# Binding the strand and helix surface of THEM4

The binder covered a surface of the bacterial acyl-coenzyme A thioesterase THEM4 made of nonpolar strand residues, a short tryptophan-bearing helix and neighboring loops, with charged side chains along one edge.

Target sequence: MSPIAIQDQIPDNRCYGCGPANQDGLRIKSYWEGDESICTYRPERHHSAGPPQFLNGGIIATLIDCHSLCTAIANAYRIENRPIGSDPHIWCVTANLNVTYLRPTPLGLPVTLRARITASGPKKTLLQCSLYSNSDECARAEVVAVRVPNSWRNTQRQAPVF

Starting design, a helical minibinder of 88 residues: GEEKLSLAEEFALLERLPDEEFAILEAALREFEAEARRRASSRREIRRRQRRYLRRLRRRIRREDFDWRLFESVFYRSADNLEAEISQ

A model of the two together, with the target as the first chain:
């Protein structure tokens, strides 16, 4: 049986980075691999930095943020010993994203993100996440995810009209 | 309280809330939402259950300086969402 991405098990997510329901977004897919979570993503031409051969630092931050946040959500379900997406739904938001850029990331190659949980409590989950290109660590981050009341998710269905 | 805080105000209070009290809030909210979805057929019933769960929490958390605005706002918002569900 093929693994199911974490994002595909979280209902009603329209996030720019990780929401399967946002057709204009990055729509990343993350999977458990042991005690780490893994996401492989191929950037598109319009994700360039100022020098067009490199991946934009903001896109890198988005990949790290959303991969880490979805990992925190998946971990919270695991701690409660129930399937991702089962009721009651769990949602987290990012309280802190601290990214260190180690080297330029080539645009034309896939990137691989690896995240691991370093501490977990009932409200906060701390994670470390690294982004690799061609086995080179190009960025690393410390991330704080905060679990929010379920009522926040229902309010998000009332997106503004443009 | 009968008024919702903004989501920004809720988040600020949530960040200050100790883990033990967060777990109490989460458990109570979870029970409230599940019971209301199973049993409540009107806005009045949802609001009655909202008030009941808040009273239970007030008996459980006895700190003199406890700021109830977060708990009240979160339950009010949850009740609003549930009312919207039965109106559809």
């Amino acid at each position: 049986m093929s693994p199911i991405a974490i994002q595909d098990q979280i209902p009603d997510n329209r996030c720019y980075g990780c929401g399967p329901a946002n057709q204009d977004g990055l729509r990343i897919k993350s999977y458990w691999e042991g005690d780490e979570s893994i996401c492989t993503y191929r950037p598109e031409r319009h994700h360039s930095a100022g020098p067009p051969q490199f991946l934009n630092g903001g896109i890198i931050a988005t990949l790290i943020d959303c991969h880490s946040l979805c990992t925190a959500i998946a971990n919270a379900y695991r701690i409660e010993n129930r399937p991702i997406g089962s009721d009651p739904h769990i949602w987290c938001v990012t309280a802190n994203l601290n990214v260190t850029y180690l080297r330029p990331t080539p645009l034309g190659l896939p990137v691989t993100l690896r995240a691991r949980i370093t501490a977990s409590g009932p409200k906060k989950t701390l994670l470390q996440c690294s982004l690799y290109s061609n086995s080179d660590e190009c960025a690393r981050a410390e991330v704080v995810a905060v679990r929010v009341p379920n009522s926040w998710r229902n309010t998000q269905r009332q997106a503004p009209v443009f | 309280g009968e008024e919702k805080l903004s989501l920004a105000e809720e988040f600020a209070l949530l960040e200050r809330l100790p883990d033990e009290e967060f777990a109490i809030l989460e458990a109570a909210l979870r029970e409230f939402e599940a019971e209301a979805r199973r049993r409540a057929s009107s806005r009045r019933e949802i609001r009655r259950r909202q008030r009941r769960y808040l009273r239970r929490l007030r008996r459980r958390i006895r700190r003199e300086d406890f700021d109830w605005r977060l708990f009240e706002s979160v339950f009010y918002r949850s009740a609003d969402n549930l009312e919207a569900e039965i109106s559809q």

Every structure and binding effect described here was computed, not measured. Each round applied a few swaps to the best design so far and was judged against it.

## The short helix and its surroundings

Round 1 swapped the binder's Glu26 to Gln and Leu29 to Glu, both in helix 2. Glu26 had formed a salt bridge with target Arg147, and Leu29 had rested on target Pro149. The pair was predicted to boost binding and was carried forward. Gln26 only grazed the target, but Glu29 kept the Pro149 contact and hydrogen-bonded to the Ser151 side chain and the backbone of Asn150 and Ser151. A carboxylate suits the exposed amides at the start of a helix, which may explain the gain.

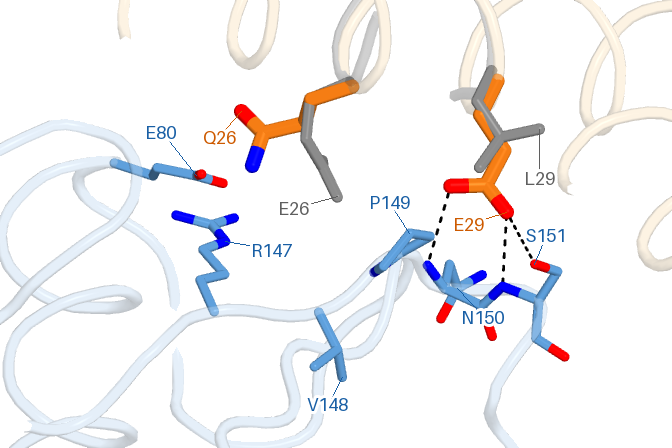
Leu29 to Glu and Glu26 to Gln near Arg147, Pro149, Asn150 and Ser151, with old side chains gray, new ones orange and target residues blue. Here and below, any dashes link polar atoms that lie close in one sampled model; the description keeps to bonds found in a majority of the models.

In round 2, binder Glu15, whose backbone bonded to target Lys123, went to Phe, and Glu85, which brushed target Thr155, went to Met. The variant was far less likely to bind, by the model, and could not be placed reliably. A bulky ring at 15 may have crowded the interface.

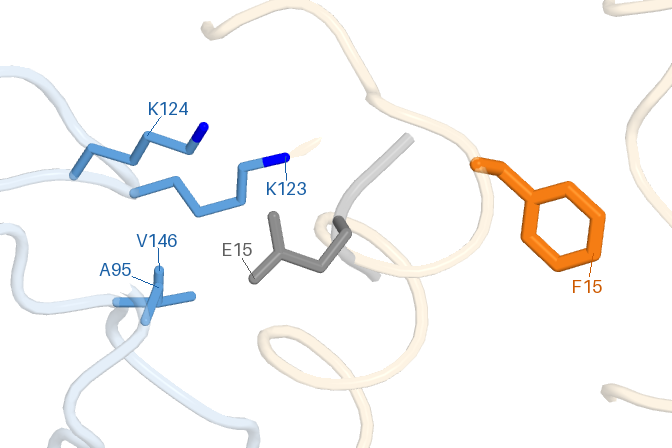
Glu15 to Phe, overlaid on the earlier pose beside target Ala95 and Lys123.

Round 3 changed binder Gln26 to Glu and Arg77 to His. Gln26 had skimmed target Glu80 and Arg147, while Arg77 lay against Ser151. Predicted binding diminished. Glu26 regained its salt bridge but sat near the like-charged Glu80, His77 touched target Arg157 instead of Ser151, and helix 1 lost some nonpolar contacts. A salt bridge may be worth little beside a repelling charge.

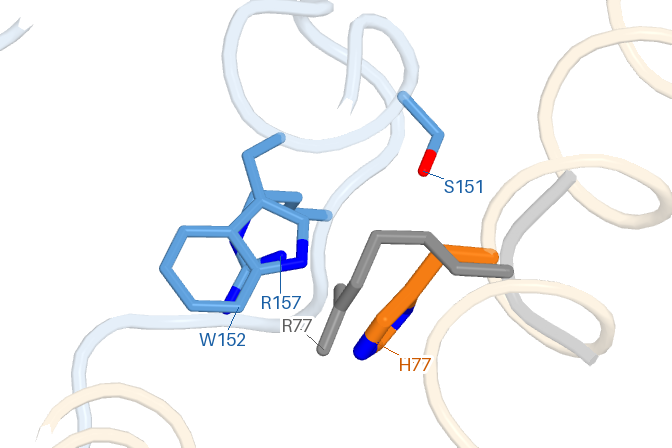
Arg77 to His near target Ser151, Trp152 and Arg157.

## The nonpolar patch and the loops around it

Round 4 combined binder Phe11 to Met, Arg30 to Tyr and Arg77 to Met. Phe11 had nestled against target Val93, Val146 and Trp152, Arg30 had paired with Glu80, and Arg77 had touched Ser151. The swaps were predicted to diminish binding sharply, leaving no trustworthy pose. Disturbing three separate contact sites was perhaps too much.

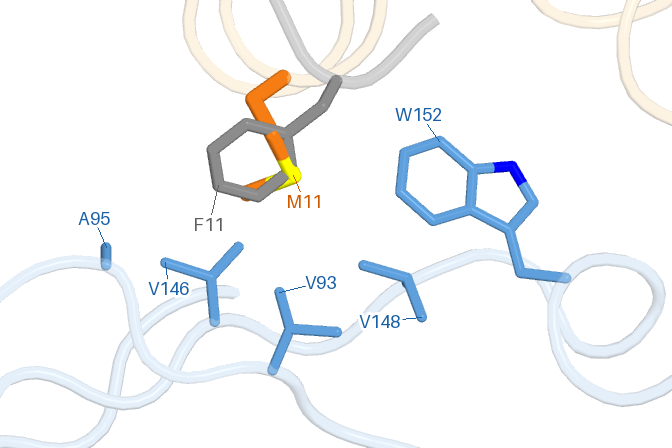
Phe11 to Met among target Val93, Val146 and Trp152.

Binder Asp19 to Pro and Glu33 to Lys made up round 5. Asp19 had leaned on target Pro122, and Glu33 had hydrogen-bonded to Asn150. By the model, binding became much less likely, with no settled placement. Proline restricts the backbone and lysine reverses the charge, so either could have been responsible.

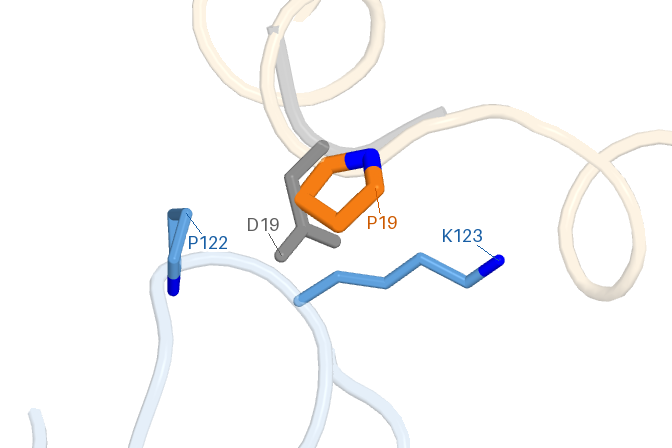
Asp19 to Pro beside target Pro122 and Lys123.

Round 6 swapped binder Leu7 to Val, Phe11 to Val and Glu33 to Arg. The first two had covered target Trp152, and the third had bonded to Asn150. Predicted binding fell steeply, and the pose was uncertain. Valine is short and favors helices poorly, so the patch may have been underfilled, though the charge reversal could also have mattered.

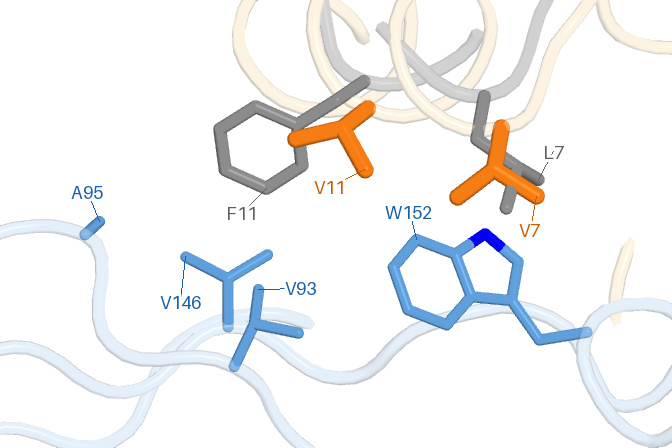
Phe11 to Val and Leu7 to Val facing target Val93, Val146 and Trp152.

Round 7 tried binder Leu17 to Val, Glu33 to Asp and Glu85 to Arg. The backbone of Leu17, in a loop, had bonded to target Lys123, Glu33 to Asn150, and Glu85 had grazed Thr155. This design was less likely to bind, by the model. Val17 kept the backbone bond, but Asp33 made no lasting contact, and binder Glu29 lost its bond to the Ser151 side chain. Aspartate was probably too short to reach Asn150.

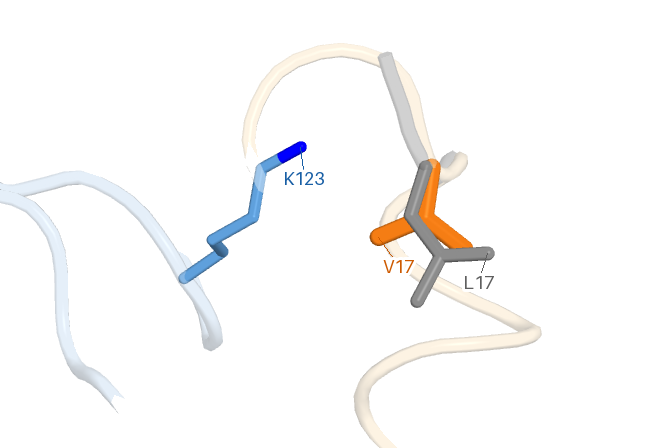
Leu17 to Val next to target Lys123.

Round 8 replaced binder Arg30 with Ile and Asn81 with Arg. Arg30 had bridged to target Glu80 and touched Pro88, close to the positive Arg82 and Arg147; Asn81 had bonded to the Ser151 backbone. The change was predicted to diminish binding. Ile30 retained only Pro88, and Arg81 merely brushed the target. The lost polar bonds apparently outweighed any relief from repulsion.

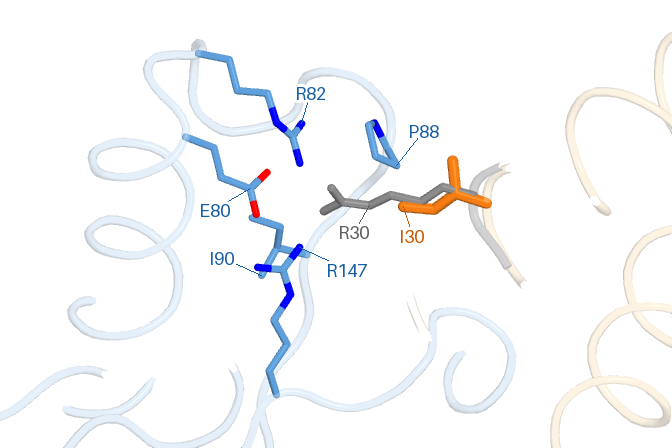
Arg30 to Ile near target Glu80, Arg82, Pro88 and Arg147.

In round 9, binder Leu14 went to Tyr, Leu17 to Trp and Val74 to Ala. Both leucines had made backbone bonds to target Lys123, Leu14 also lay against Val148, and Val74 touched Pro149. The model made binding far less likely and found no dependable arrangement. Large rings may have pushed the backbone away from Lys123, while alanine offered Pro149 less surface.

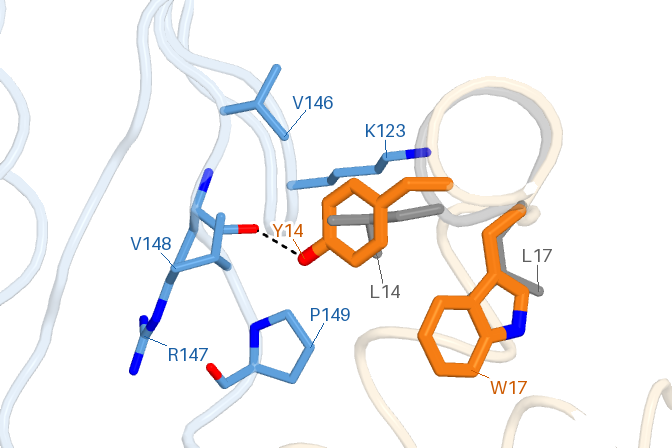
Leu14 to Tyr and Leu17 to Trp around target Lys123 and Val148.

## The strand face and the start of the short helix

Round 10 paired binder Phe11 to Tyr with Glu29 to Leu. Phe11 had sat in the nonpolar patch, and Glu29 had bonded to target Asn150 and Ser151. Together they were predicted to diminish binding. Tyr11 preserved the ring's contacts, whereas Leu29 only skimmed Pro149, which points to the missing hydrogen bonds as the likelier cause.

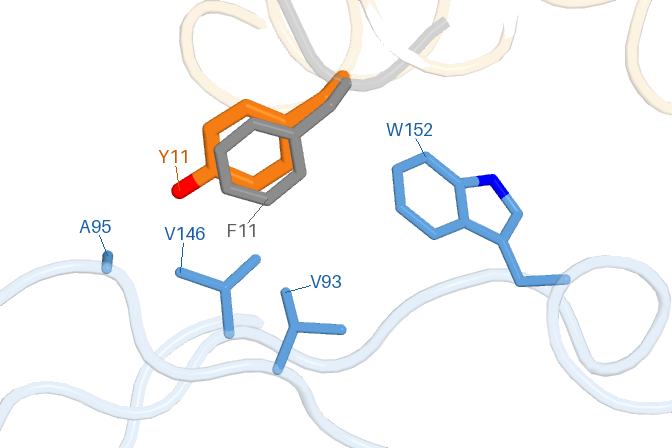
Phe11 to Tyr against target Val93, Val146 and Trp152.

Round 11 altered the same binder residues, with the same starting contacts: Phe11 to Gln and Glu29 to His. Predicted binding dropped heavily, and no convincing pose emerged. Glutamine is polar for such a greasy patch, and histidine probably could not replace a carboxylate.

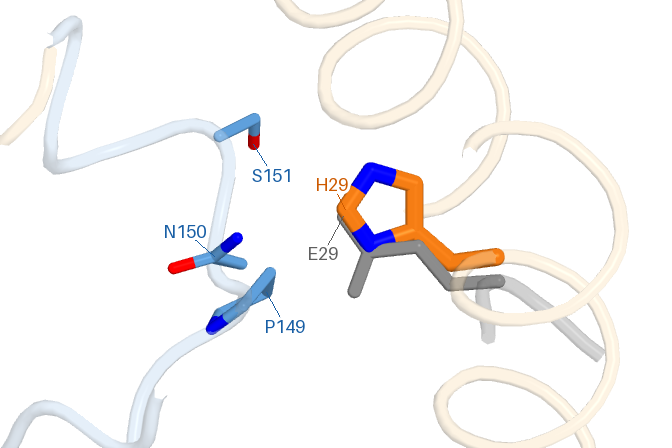
Glu29 to His beside target Pro149, Asn150 and Ser151.

Round 12 swapped binder Phe11, on target Val93, Val146 and Trp152, to Leu, and Ser78, which grazed Ser151, to Asp. Predicted binding was about unchanged, and neither swap was kept. Leu11 still reached Val93 and Trp152. Asp78 bonded to the Ser151 backbone, but binder Glu29 lost its bond to that serine's side chain. Gains and losses seemingly cancelled, and a ring at 11 did not appear essential.

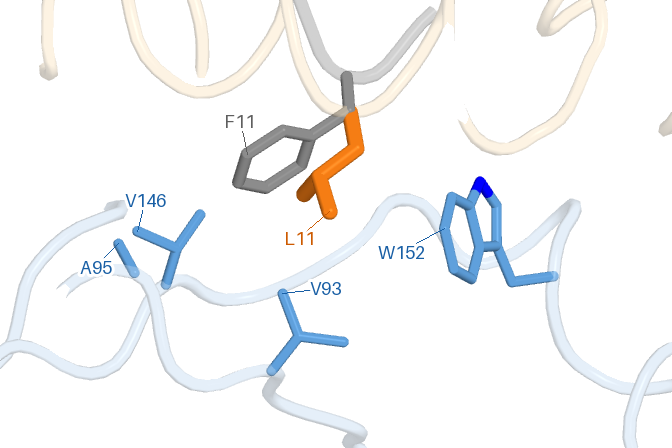
Phe11 to Leu near target Val93, Val146 and Trp152.

Round 13 brought binder Glu15 to Arg, Leu17 to Gln and Gln26 to His. Residues 15 and 17 had held target Lys123 through their backbones, while Gln26 hardly met the target. The variant was much less likely to bind, by the model, and its position was unresolved. Arginine beside Lys123 may have been repelled.

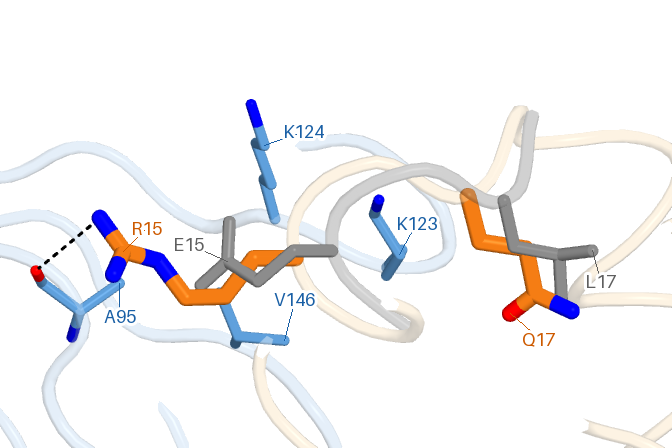
Glu15 to Arg and Leu17 to Gln near target Ala95, Lys123 and Lys124.

Round 14 joined binder Phe11 to Tyr, in the nonpolar patch, with Glu15 to Leu, where the backbone bonded to target Lys123. These swaps were predicted to boost binding and were both kept. Tyr11 lay against Val93 and Trp152, and Leu15 held the backbone bond while reaching Ala95. Binder Asp19 also gained a bond to the Lys123 backbone. Leucine may have extended the nonpolar cover, though neither swap was tested alone.

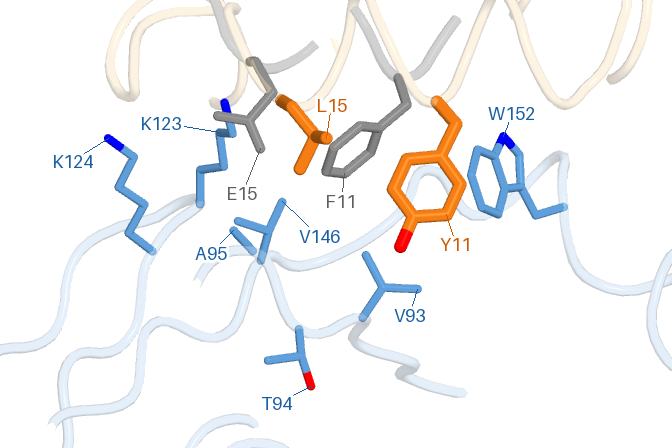
Phe11 to Tyr and Glu15 to Leu over target Val93, Ala95, Lys123 and Trp152.

## Around Trp152 and away from the interface

Round 15 changed binder helix 4: Arg77 to Asn, Asn81 to Gln and Leu82 to Trp. Arg77 had touched target Ser151 and Trp152, Asn81 had bonded to Asn154 and the Ser151 backbone, and Leu82 had no regular partner. By the model, binding became far less likely. Asn77 bonded to Arg157, Gln81 rested on Thr155, and Trp82 stayed clear. Helix 4 seemed to have traded its hold on the short helix for poorer contacts along the target's tail.

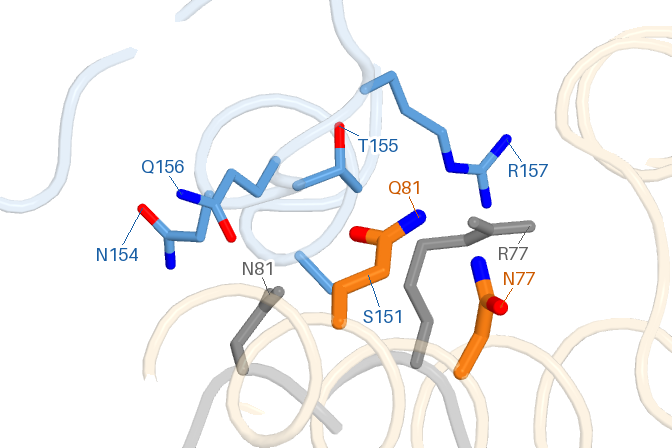
Asn81 to Gln and Arg77 to Asn near target Ser151, Asn154, Thr155 and Arg157, with the old binder overlaid on the new pose.

Round 16 swapped binder Leu7 to Ile, Ala23 to Val and Gln50 to Ala. Leu7 had touched target Trp152 and Thr155, Ala23 had touched Pro122, and Gln50 lay off the interface. The trio was predicted to boost binding and was carried forward. Ile7 stayed on Trp152 and Val23 on Pro122, while Leu15 lost Ala95. Valine may cover the proline better, but the contacts gave no clear explanation.

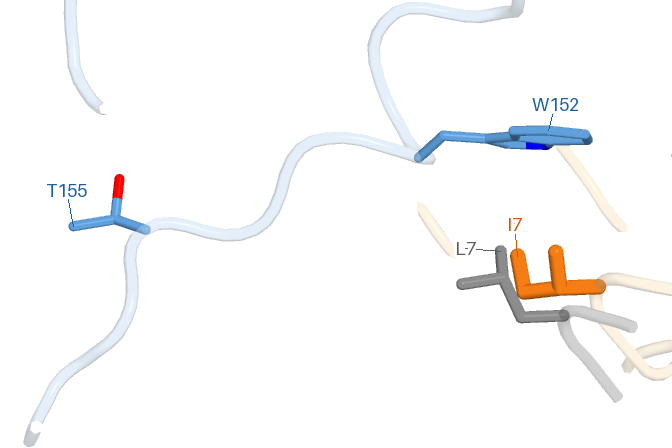
Leu7 to Ile beside target Trp152 and Thr155.

Round 17 turned binder Asp65, Phe66 and Trp68 each to Glu. None had made lasting contact with the target. Predicted binding nevertheless diminished greatly, with no credible pose. Replacing aromatic residues with clustered negative charge may have destabilized the binder's own fold.

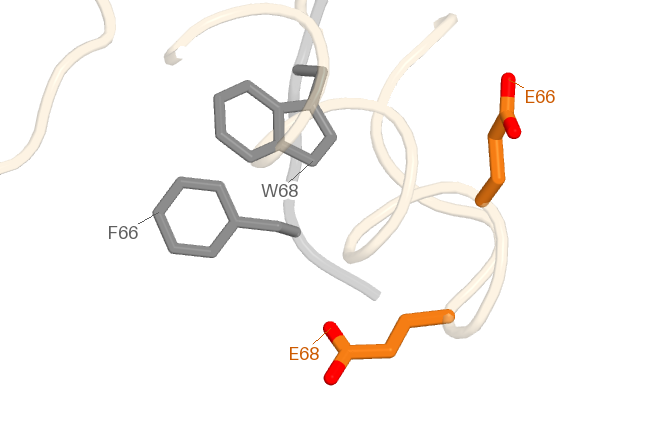
Trp68 to Glu and Phe66 to Glu, overlaid on the earlier pose with no target residue nearby.

## What this surface wants

The best design came from round 16 and was far more likely to bind than the start, by the model, with a confidently predicted interface. It carried Ile7, Tyr11, Leu15, Val23, Gln26, Glu29 and Ala50.

Final design: GEEKLSIAEEYALLLRLPDEEFVILQAAEREFEAEARRRASSRREIRRRARRYLRRLRRRIRREDFDWRLFESVFYRSADNLEAEISQ

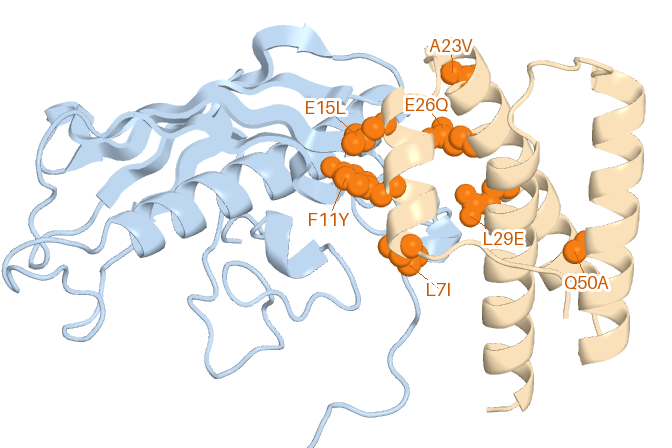
The final complex, with the target pale blue, the binder pale orange and the changed side chains as orange spheres.

The predictions favored sizeable, mostly nonpolar side chains at binder positions 7 and 11, covering target Trp152 and Val93. They favored leucines at 14, 15 and 17, with backbones bonded to target Lys123, and Phe22 and Val23 against Pro122.

Among the binder's polar residues, they favored Glu29 at target Asn150 and Ser151, Glu33 reaching Asn150, Arg30 opposite Glu80, a neutral Gln26, and Arg77 and Asn81 along the short helix.

Designs fared worse in the predictions when they carried large rings at 14, 15 or 17, a short or strongly polar residue at 11, positive charge at 15 or 33, or acids in place of Phe66 and Trp68. Because swaps always came in groups, these preferences remain inferences.